A proline in a loop, just ahead of a strand that begins with two valines, sits in the middle of this site on a phosphoesterase from a Deltaproteobacteria bacterium. Leucines extend the hydrophobic patch, and charged side chains and a glycine-rich turn border it. The binder was a nanobody of 113 residues, numbered here sequentially rather than by an antibody scheme.

Target sequence: MTSLRVGVLADTHGLLGDDTLAALAGSDAILHAGDIGDEALLDELRRIAPVVAVVGNGDPELTDRYPWEQRVELGGARILLCHWYDNFGKIHPSVARELADWQPHALVYGHTHEVVNERSEGCLRFNPGYAGPAAPGRRRSVGRLTVQGPAIEGEILWLDPEPASRPGGLNANGP

Starting nanobody: QVQLQESGGGLVQPGGSLRLSCAASGTTSSIDVGGWYRQAPGKERELVASIFSDGRTNYAESVEGRFTISRDNVKNTLYLQMNSLKPEDTAMYYCRDLNSNSWGQGTQVTVSS

Modelled complex:
């Protein structure tokens, strides 16, 4: 049985770089977890694969066309897609309710600009990190989910090299 | 288990039209997120068109304006209307249900004089 490869990104804030596109190449589907910035970048992503997107707090002009939360079924797995799950320690009540009611195999979110790839209470918690404009102190990333439902595994794909304290042995997710 | 069956392929002259169908059966699931893919000899399989649960569609640049993907939820069937066909459209065409990650067996489309 062939696994489904799902590209994941968030917090693009209007920028979609060639390195981001290259990292997402070969995806069977793409999930955008909000703060899109410029709807046109979704058209670029759609050239790679089918795209499911939600809005973030930075997307007020897109709320009539995209949802805040989306139940997604891919490769036999239930995936809850949202932007705002963890607002720096405060859990969004609507998302908490969906977790309880729908029991997804994975929760994919953004907002914090921090990567998360961990399992909690039988559900993969996955934040692909920040894929927006380069800035000092920000390391850009995207994600990949490998789905053989109900099994789902996450991987962080770094777009920027690790900071200089480790000149050899860069992380296993980078080229 | 979702089972997919393509039909509607065949031989057609350049400039002609074909309509591909992909009927889903097996489970109570419908095709909510699906697509058409093609593979020409010696090439990798490529996405041609996709349709989402909300009805949004997307197309490969090479077919935009000529092909139309659609869905009939009553018949649980995915369609690909192919107009203004060109020799470079010659390929085996496959439908895919991304919800179940199921593929059809394929239907051949051949565009030649």
């Amino acid at each position: 049985m062939t696994s489904l490869r799902v590209g994941v990104l968030a917090d693009t804030h209007g920028l979609l770089g060639d390195d981001t596109l290259a990292a997402l190449a070969g995806s069977d589907a793409i999930l955008h977890a909000g703060d899109i910035g410029d709807e046109a970048l979704l058209d670029e992503l759609r050239r790679i694969a089918p795209v499911v997107a939600v809005v973030g707090n930075g997307d007020p002009e897109l709320t009539d066309r995209y949802p805040w939360e989306q139940r997604v079924e891919l490769g036999g797995a239930r995936i809850l897609l949202c932007h705002w799950y963890d607002n720096f320690g405060k859990i969004h009540p609507s998302v908490a309710r969906e977790l309880a009611d729908w029991q997804p195999h994975a929760l994919v979110y953004g907002h914090t600009h921090e990567v998360v790839n961990e399992r909690s209470e039988g559900c993969l918690r996955f934040n692909p990190g920040y894929a927006g404009p380069a800035a000092p102190g920000r390391r850009r990333s995207v994600g990949r989910l490998t789905v053989q439902g109900p099994a789902i595994e996450g991987e962080i794909l770094w777009l920027d090299p690790e900071p200089a304290s480790r000149p050899g042995g860069l992380n296993a997710n980078g080229p | 288990q979702v089972q997919l069956q393509e039909s509607g392929g065949g031989l057609v002259q350049p400039g002609g039209s074909l309509r591909l169908s992909c009927a889903a059966s097996g489970t109570t699931s419908s095709i909510d997120v699906g697509g058409w893919y093609r593979q020409a000899p010696g090439k990798e399989r490529e996405l041609v068109a996709s349709i989402f649960s909300d009805g949004r569609t997307n197309y490969a640049e090479s077919v935009e304006g000529r092909f139309t993907i659609s869905r009939d939820n009553v018949k649980n069937t995915l369609y690909l209307q192919m107009n203004s066909l060109k020799p470079e459209d010659t390929a085996m065409y496959y439908c895919r249900d991304l919800n179940s990650n199921s593929w059809g067996q394929g239907t051949q489309v051949t565009v030649s004089s």

The structures and outcomes were all computed rather than measured, so every effect on binding is a prediction. In the starting model, the binder's CDR2 lay against target R46, P50 to V52, R65 and Y66, while CDR3 reached target T2, L4, D28, P50 and the stretch from E73 to G76. Each design was built on the current lead, initially this starting nanobody, and compared with it.

The first design made the substitution N58S in CDR2, where the asparagine had rested against target R46 and hydrogen-bonded to its backbone. As modeled, it appeared to leave binding essentially unaffected, and the lead did not change. Serine still touched R46 without the hydrogen bond, suggesting that the bond contributed little.

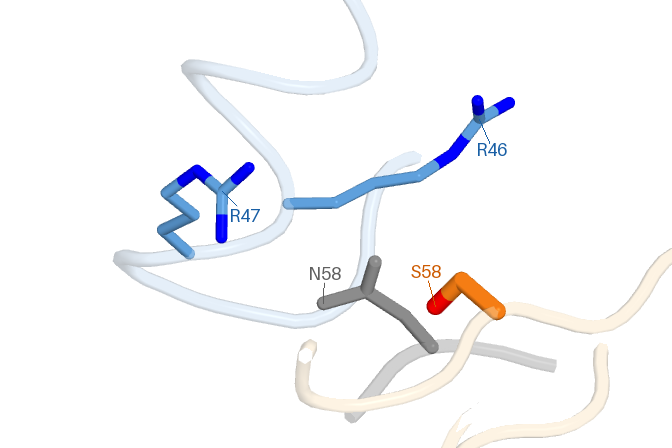
N58S beside target R46 and R47, with the old side chain in gray, the new one in orange and target residues in blue. In every panel, a dashed line is a polar contact in that particular model; only those that persist from model to model count as bonds in the text.

Next came F52W, N58D and L98F. Binder F52 had lain on target V51 and V52, N58 on target R46, and L98 on target P50, with a main-chain hydrogen bond to target G75. With these adopted, the binder was predicted to hold far more loosely. No reliable pose emerged; two enlarged side chains may have crowded the interface, but the three effects could not be separated.

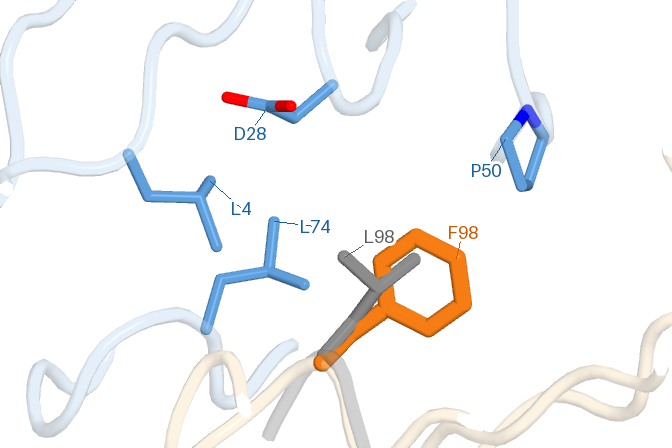
L98F with target L4, D28, P50 and L74.

N99L and S100R changed CDR3, where N99 had hydrogen-bonded to the backbone of target E73, G75 and G76, and S100 had only grazed the two glycines. Following these substitutions, the computed complex was much less stable. The binder could not be placed with confidence, so a disturbed fit against the glycine turn was only a guess.

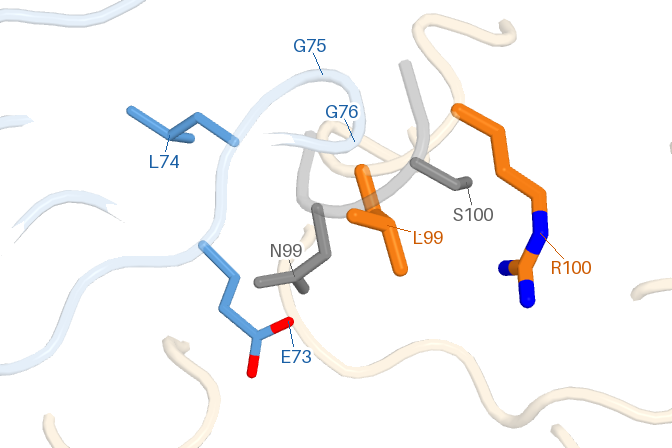
N99L and S100R beside target E73 through G76.

Another design combined R56D, L98K and N101T. Binder R56 had touched target Y66 and bonded to the R65 backbone, L98 had met target P50 and G75, and N101 had touched target L4 and bonded to the T2 backbone. With all three applied, binding was expected to weaken sharply. The pose was uncertain, though a lysine facing the hydrophobic patch was one plausible cost.

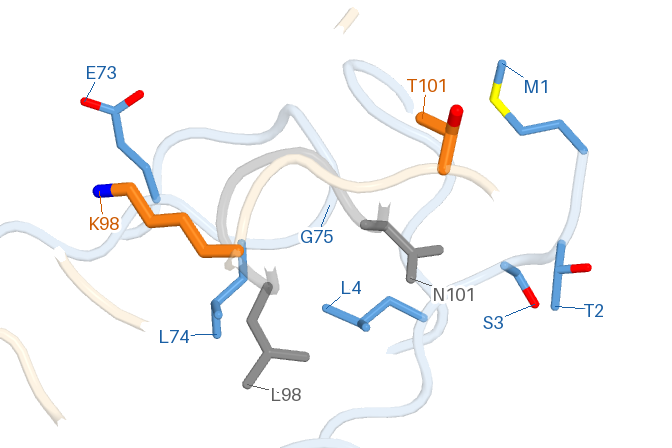
L98K and N101T, laid onto the earlier design's pose, near target T2, L4, L74 and G75.

F52W was then paired with R96N, replacing the phenylalanine on target V51 and V52 and the CDR3 arginine that formed a salt bridge with target D28. The pair badly hurt predicted binding and gave no dependable arrangement of the chains. Added bulk, the missing charge or both could have been responsible.

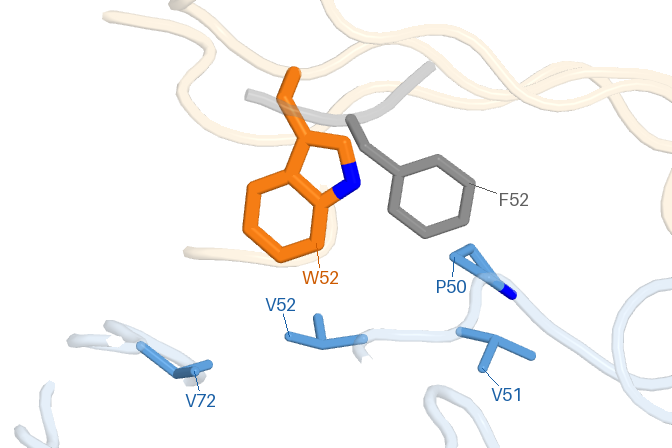
F52W with target P50, V51, V52 and V72.

S100A and N101Y replaced the serine skimming the target's glycine turn and the asparagine against target T2 and L4. The net prediction was poorer binding. The tyrosine spread over target T2, S3, L4 and G75 and bonded to the backbones of G75 and G149, while the alanine made no lasting contact. However, binder L98 left target P50, and binder N99 lost its main-chain bond to G75, so the new contacts may have come at the expense of the loop's seating.

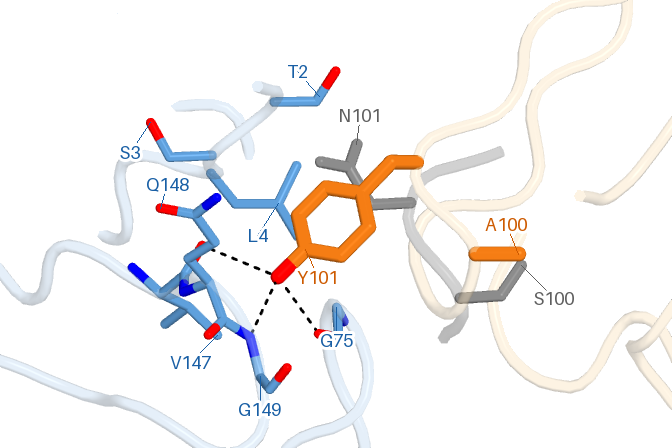
N101Y and S100A near target T2, S3, L4, G75 and G149.

L98I, on its own, exchanged the leucine at target P50 and G75 for its isomer. In the model this appeared to impair binding severely, and no trustworthy pose remained. Isoleucine is similarly hydrophobic but branches at the beta carbon, so shape was the likely problem, perhaps through crowding beside the main-chain hydrogen bond.

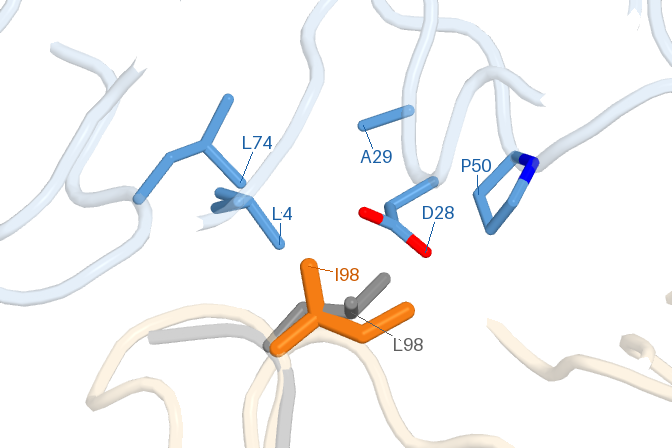
L98I among target L4, D28, A29, P50 and L74.

F52V, also alone, replaced the CDR2 ring that had lain on target V51 and V52. Once it was made, the binder was predicted to bind far more tightly. The valine settled on target P50 and V52, and binder R56 came near the like charge of target R65. A compact hydrophobic group probably let CDR2 sit better against the strand, consistent with the poor showing of both tryptophan designs. This became the current lead.

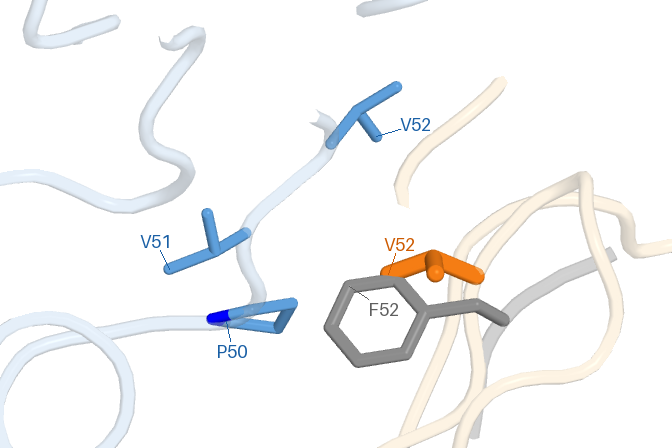
F52V against target P50, V51 and V52.

With F52V carried forward, R96K changed the arginine paired with target D28. The modeled complex was far less stable afterward, and its geometry could not be assigned reliably. Because lysine kept the positive charge, the aspartate seemed to need arginine's longer reach or its flat guanidinium group, which can engage both carboxylate oxygens.

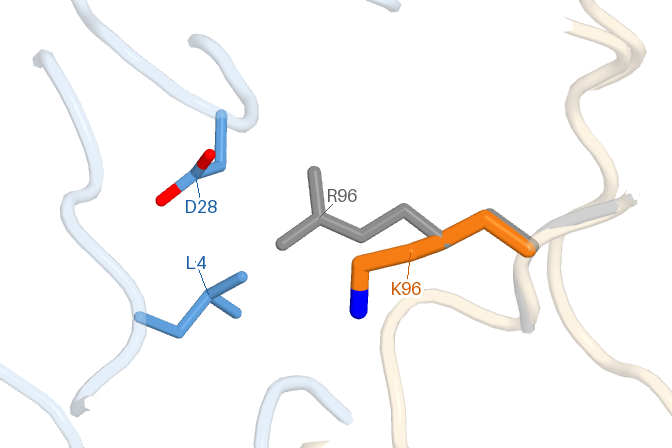
R96K, laid onto the earlier design's pose, with target L4 and D28.

R56F and N58D came together. In the current lead, binder R56 lay against target R65 and Y66 and bonded to the R65 backbone, while N58 touched target R46. When both were applied, the association was expected to weaken greatly. Phenylalanine kept the packing but not the hydrogen bond, and aspartate still touched R46 but sat close to target D43. Repulsion between the acids may have outweighed any attraction to R46, although neither substitution was tested alone.

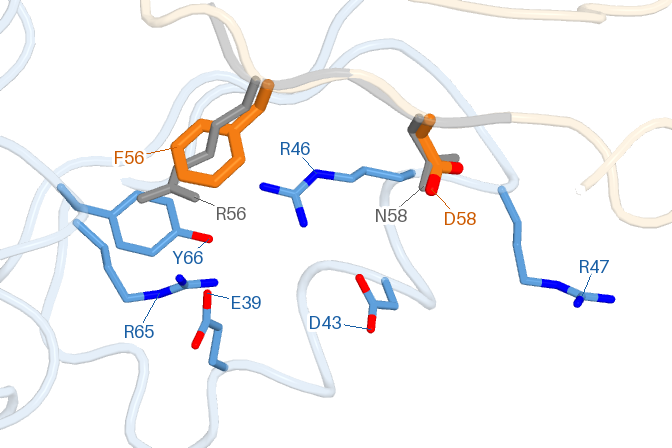
R56F and N58D near target D43, R46, R65 and Y66.

L98V shortened the leucine that now touched target D28 and P50 and bonded to G75. This hurt computed binding considerably. Valine kept the main-chain bond but packed against target L4 and L74 instead; binder V33 picked up target P50, and binder V52 lost target V52. As with isoleucine, a beta-branched residue seemed to fit poorly, here with effects reaching CDR2.

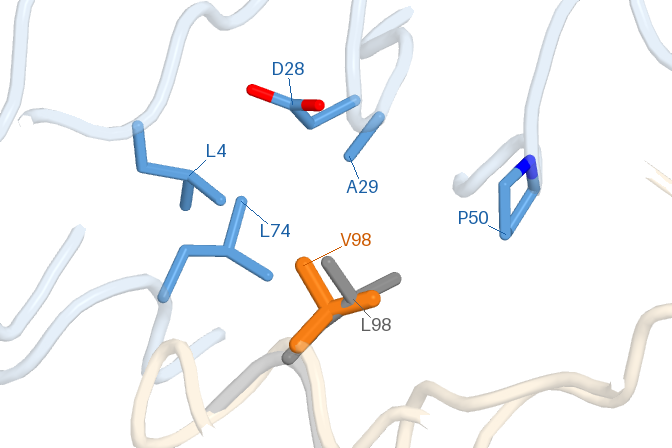
L98V with target L4, D28, P50 and L74.

N99Y put a ring where the asparagine had touched target E73 and made main-chain bonds to G75 and G76. The verdict was much poorer predicted binding. Tyrosine retained those contacts and added packing on G76, but the binder's pose shifted. The local contacts did not explain the loss; accommodating the ring may have compromised the fit elsewhere.

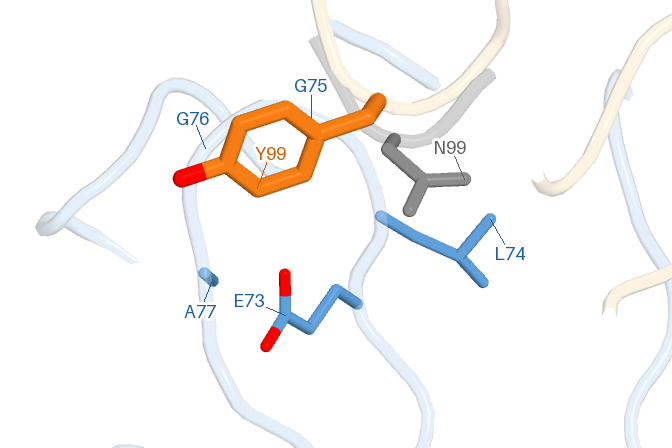
N99Y beside target E73 through A77.

D32N in CDR1 was combined with S53P in CDR2. The aspartate had made no steady contact, and the serine had just brushed target Q70. As modeled, the pair appeared to enhance binding. Binder N32 bonded to the backbone of target E73, P53 lay on target V52 and Q70, and binder N99 gained a hydrogen bond to E73, although binder V52 left target P50. Removing a negative charge near the glutamate and stiffening CDR2 could each have helped. Both substitutions joined the current lead.

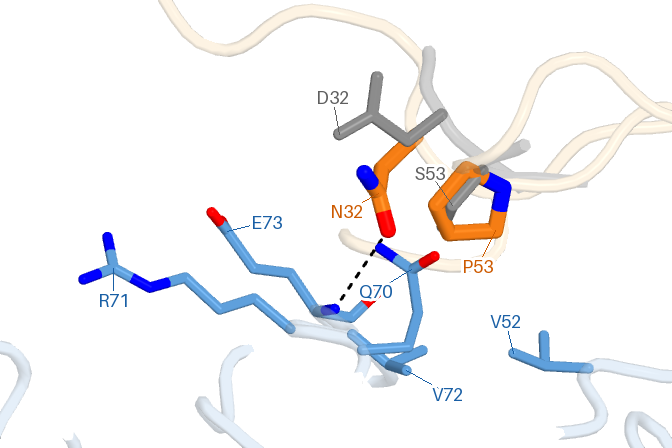
S53P and D32N with target V52, Q70 and E73.

I31F, R56T and N58S followed. Binder I31 had no persistent contact, N58 touched target R46, and R56 met target Y66 and the R65 backbone while lying near the positive R46. With the three adopted, the binder was predicted to bind more tightly. F31 likewise made no steady contact, T56 only skimmed R46 and Y66, S58 stayed on R46, and binder L98 lost target P50. Since N58S had been about neutral earlier, relief of charge repulsion was a reasonable inference, though an indirect effect of F31 remained possible. All three were carried forward.

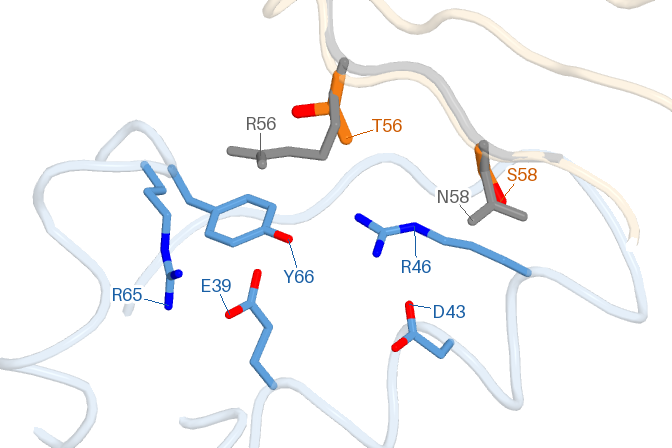
R56T and N58S near target D43, R46, R65 and Y66.

P53R and L98W replaced the proline on target V52 and Q70 and the leucine at target D28 and G75. The resulting complex was computed to be much less stable. Tryptophan reached target P50 and L74, kept the G75 bond and added one to the D28 backbone, but arginine made only glancing contacts. Binder N32 lost target E73 and binder D54 lost target P67, suggesting that the added bulk had displaced CDR1 and CDR2.

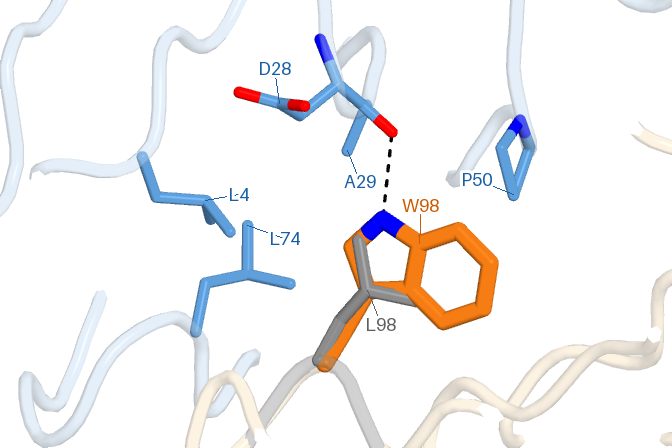
L98W among target L4, D28, A29, P50 and L74.

D54E, S58T and L98F each enlarged a side chain, at binder positions touching target P67, R46 and D28, respectively. With these applied, binding was expected to weaken. Threonine added a hydrogen bond to R46, and phenylalanine covered target D28, A29, P50 and L74 while keeping the G75 bond, but glutamate merely grazed its surroundings. Lost packing on P67 or strain around the ring may have offset the gains.

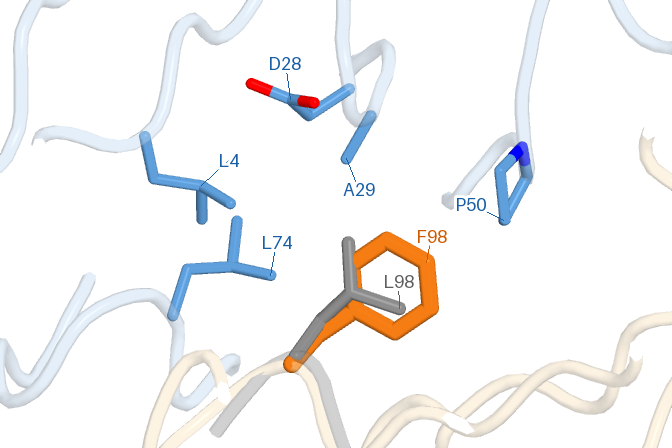
L98F against target D28, A29, P50 and L74.

N32I and R96Y exchanged the asparagine bonded to target E73 and the arginine paired with target D28. Together they hurt modeled binding substantially. Isoleucine found no stable partner, tyrosine scarcely reached target L4 and D28, and binder L98 moved from D28 to target A29 and P50. Losing both polar anchors was the likely cause, in keeping with the other replacements of R96.

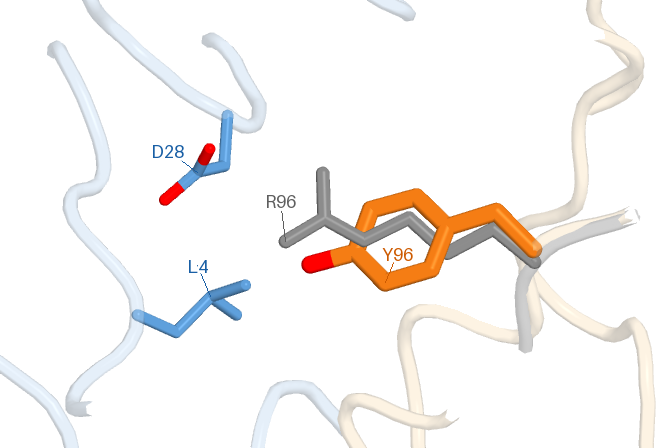
R96Y beside target L4 and D28.

D54G, S58R and N101T altered the aspartate on target P67, the serine on target R46 and the asparagine at target T2 and L4. On balance, predicted binding was poorer. Arginine gained a salt bridge to target E39 and a hydrogen bond to target Y66, but lay against the positive R46. Glycine gave up P67, and threonine touched target T2, S3 and L4 without the backbone hydrogen bond. Any of these costs might have outweighed the new bridge.

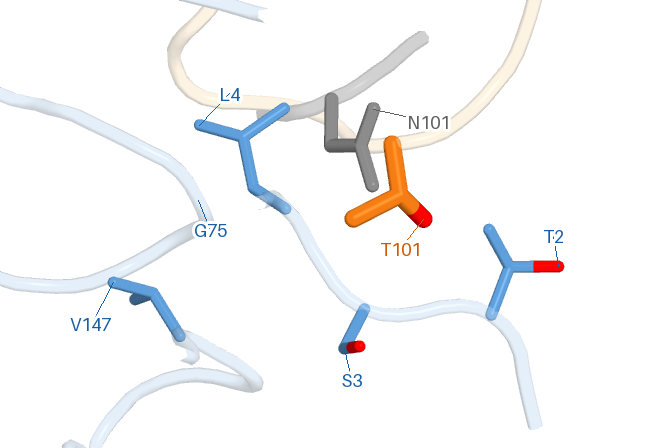
N101T with target T2, S3, L4, G75 and V147.

The best design overall therefore carried I31F, D32N, F52V, S53P, R56T and N58S. Its interface was modeled with confidence, and it was predicted to bind far better than the starting nanobody.

Final sequence: QVQLQESGGGLVQPGGSLRLSCAASGTTSSFNVGGWYRQAPGKERELVASIVPDGTTSYAESVEGRFTISRDNVKNTLYLQMNSLKPEDTAMYYCRDLNSNSWGQGTQVTVSS

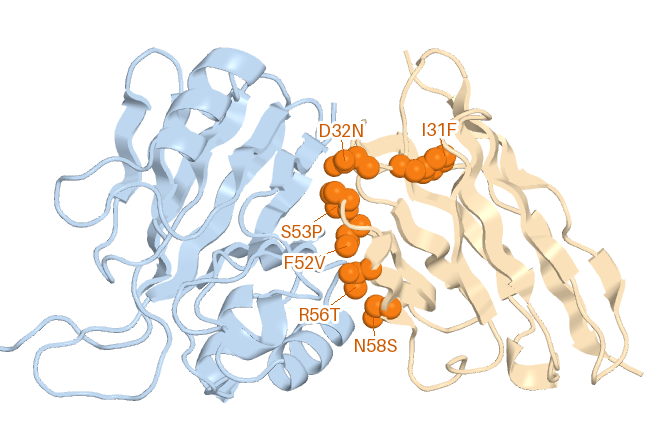
The whole final complex, with the target in pale blue, the binder in pale orange and side chains that differ from the start as orange spheres.

The predictions favored compact, mostly hydrophobic side chains over the target's A49, P50, V52 and L74, supplied by binder V33, L47, S50, V52 and P53. Valine at binder position 52 was the one gain traced to a single substitution. In CDR3 they favored the original residues: arginine at 96 for target D28, leucine at 98 and asparagine at 99 with their main chains bonded to the glycine turn, and asparagine at 101 for target T2 and L4. At the rim, on evidence mostly from combined substitutions, they favored a neutral amide at binder position 32 by target E73, aspartate at 54 on target P67, and small uncharged residues at 56 and 58 near target R46.

The clearest things to avoid in the binder were beta branching at 98, lysine at 96 and tyrosine at 99. Designs with larger side chains at 52, 53, 98 or 101, or a charge of either sign at 58, also fared worse in the models, though always alongside other changes. Extra contacts did not improve predicted binding when they came with the loss of those that seated the loops.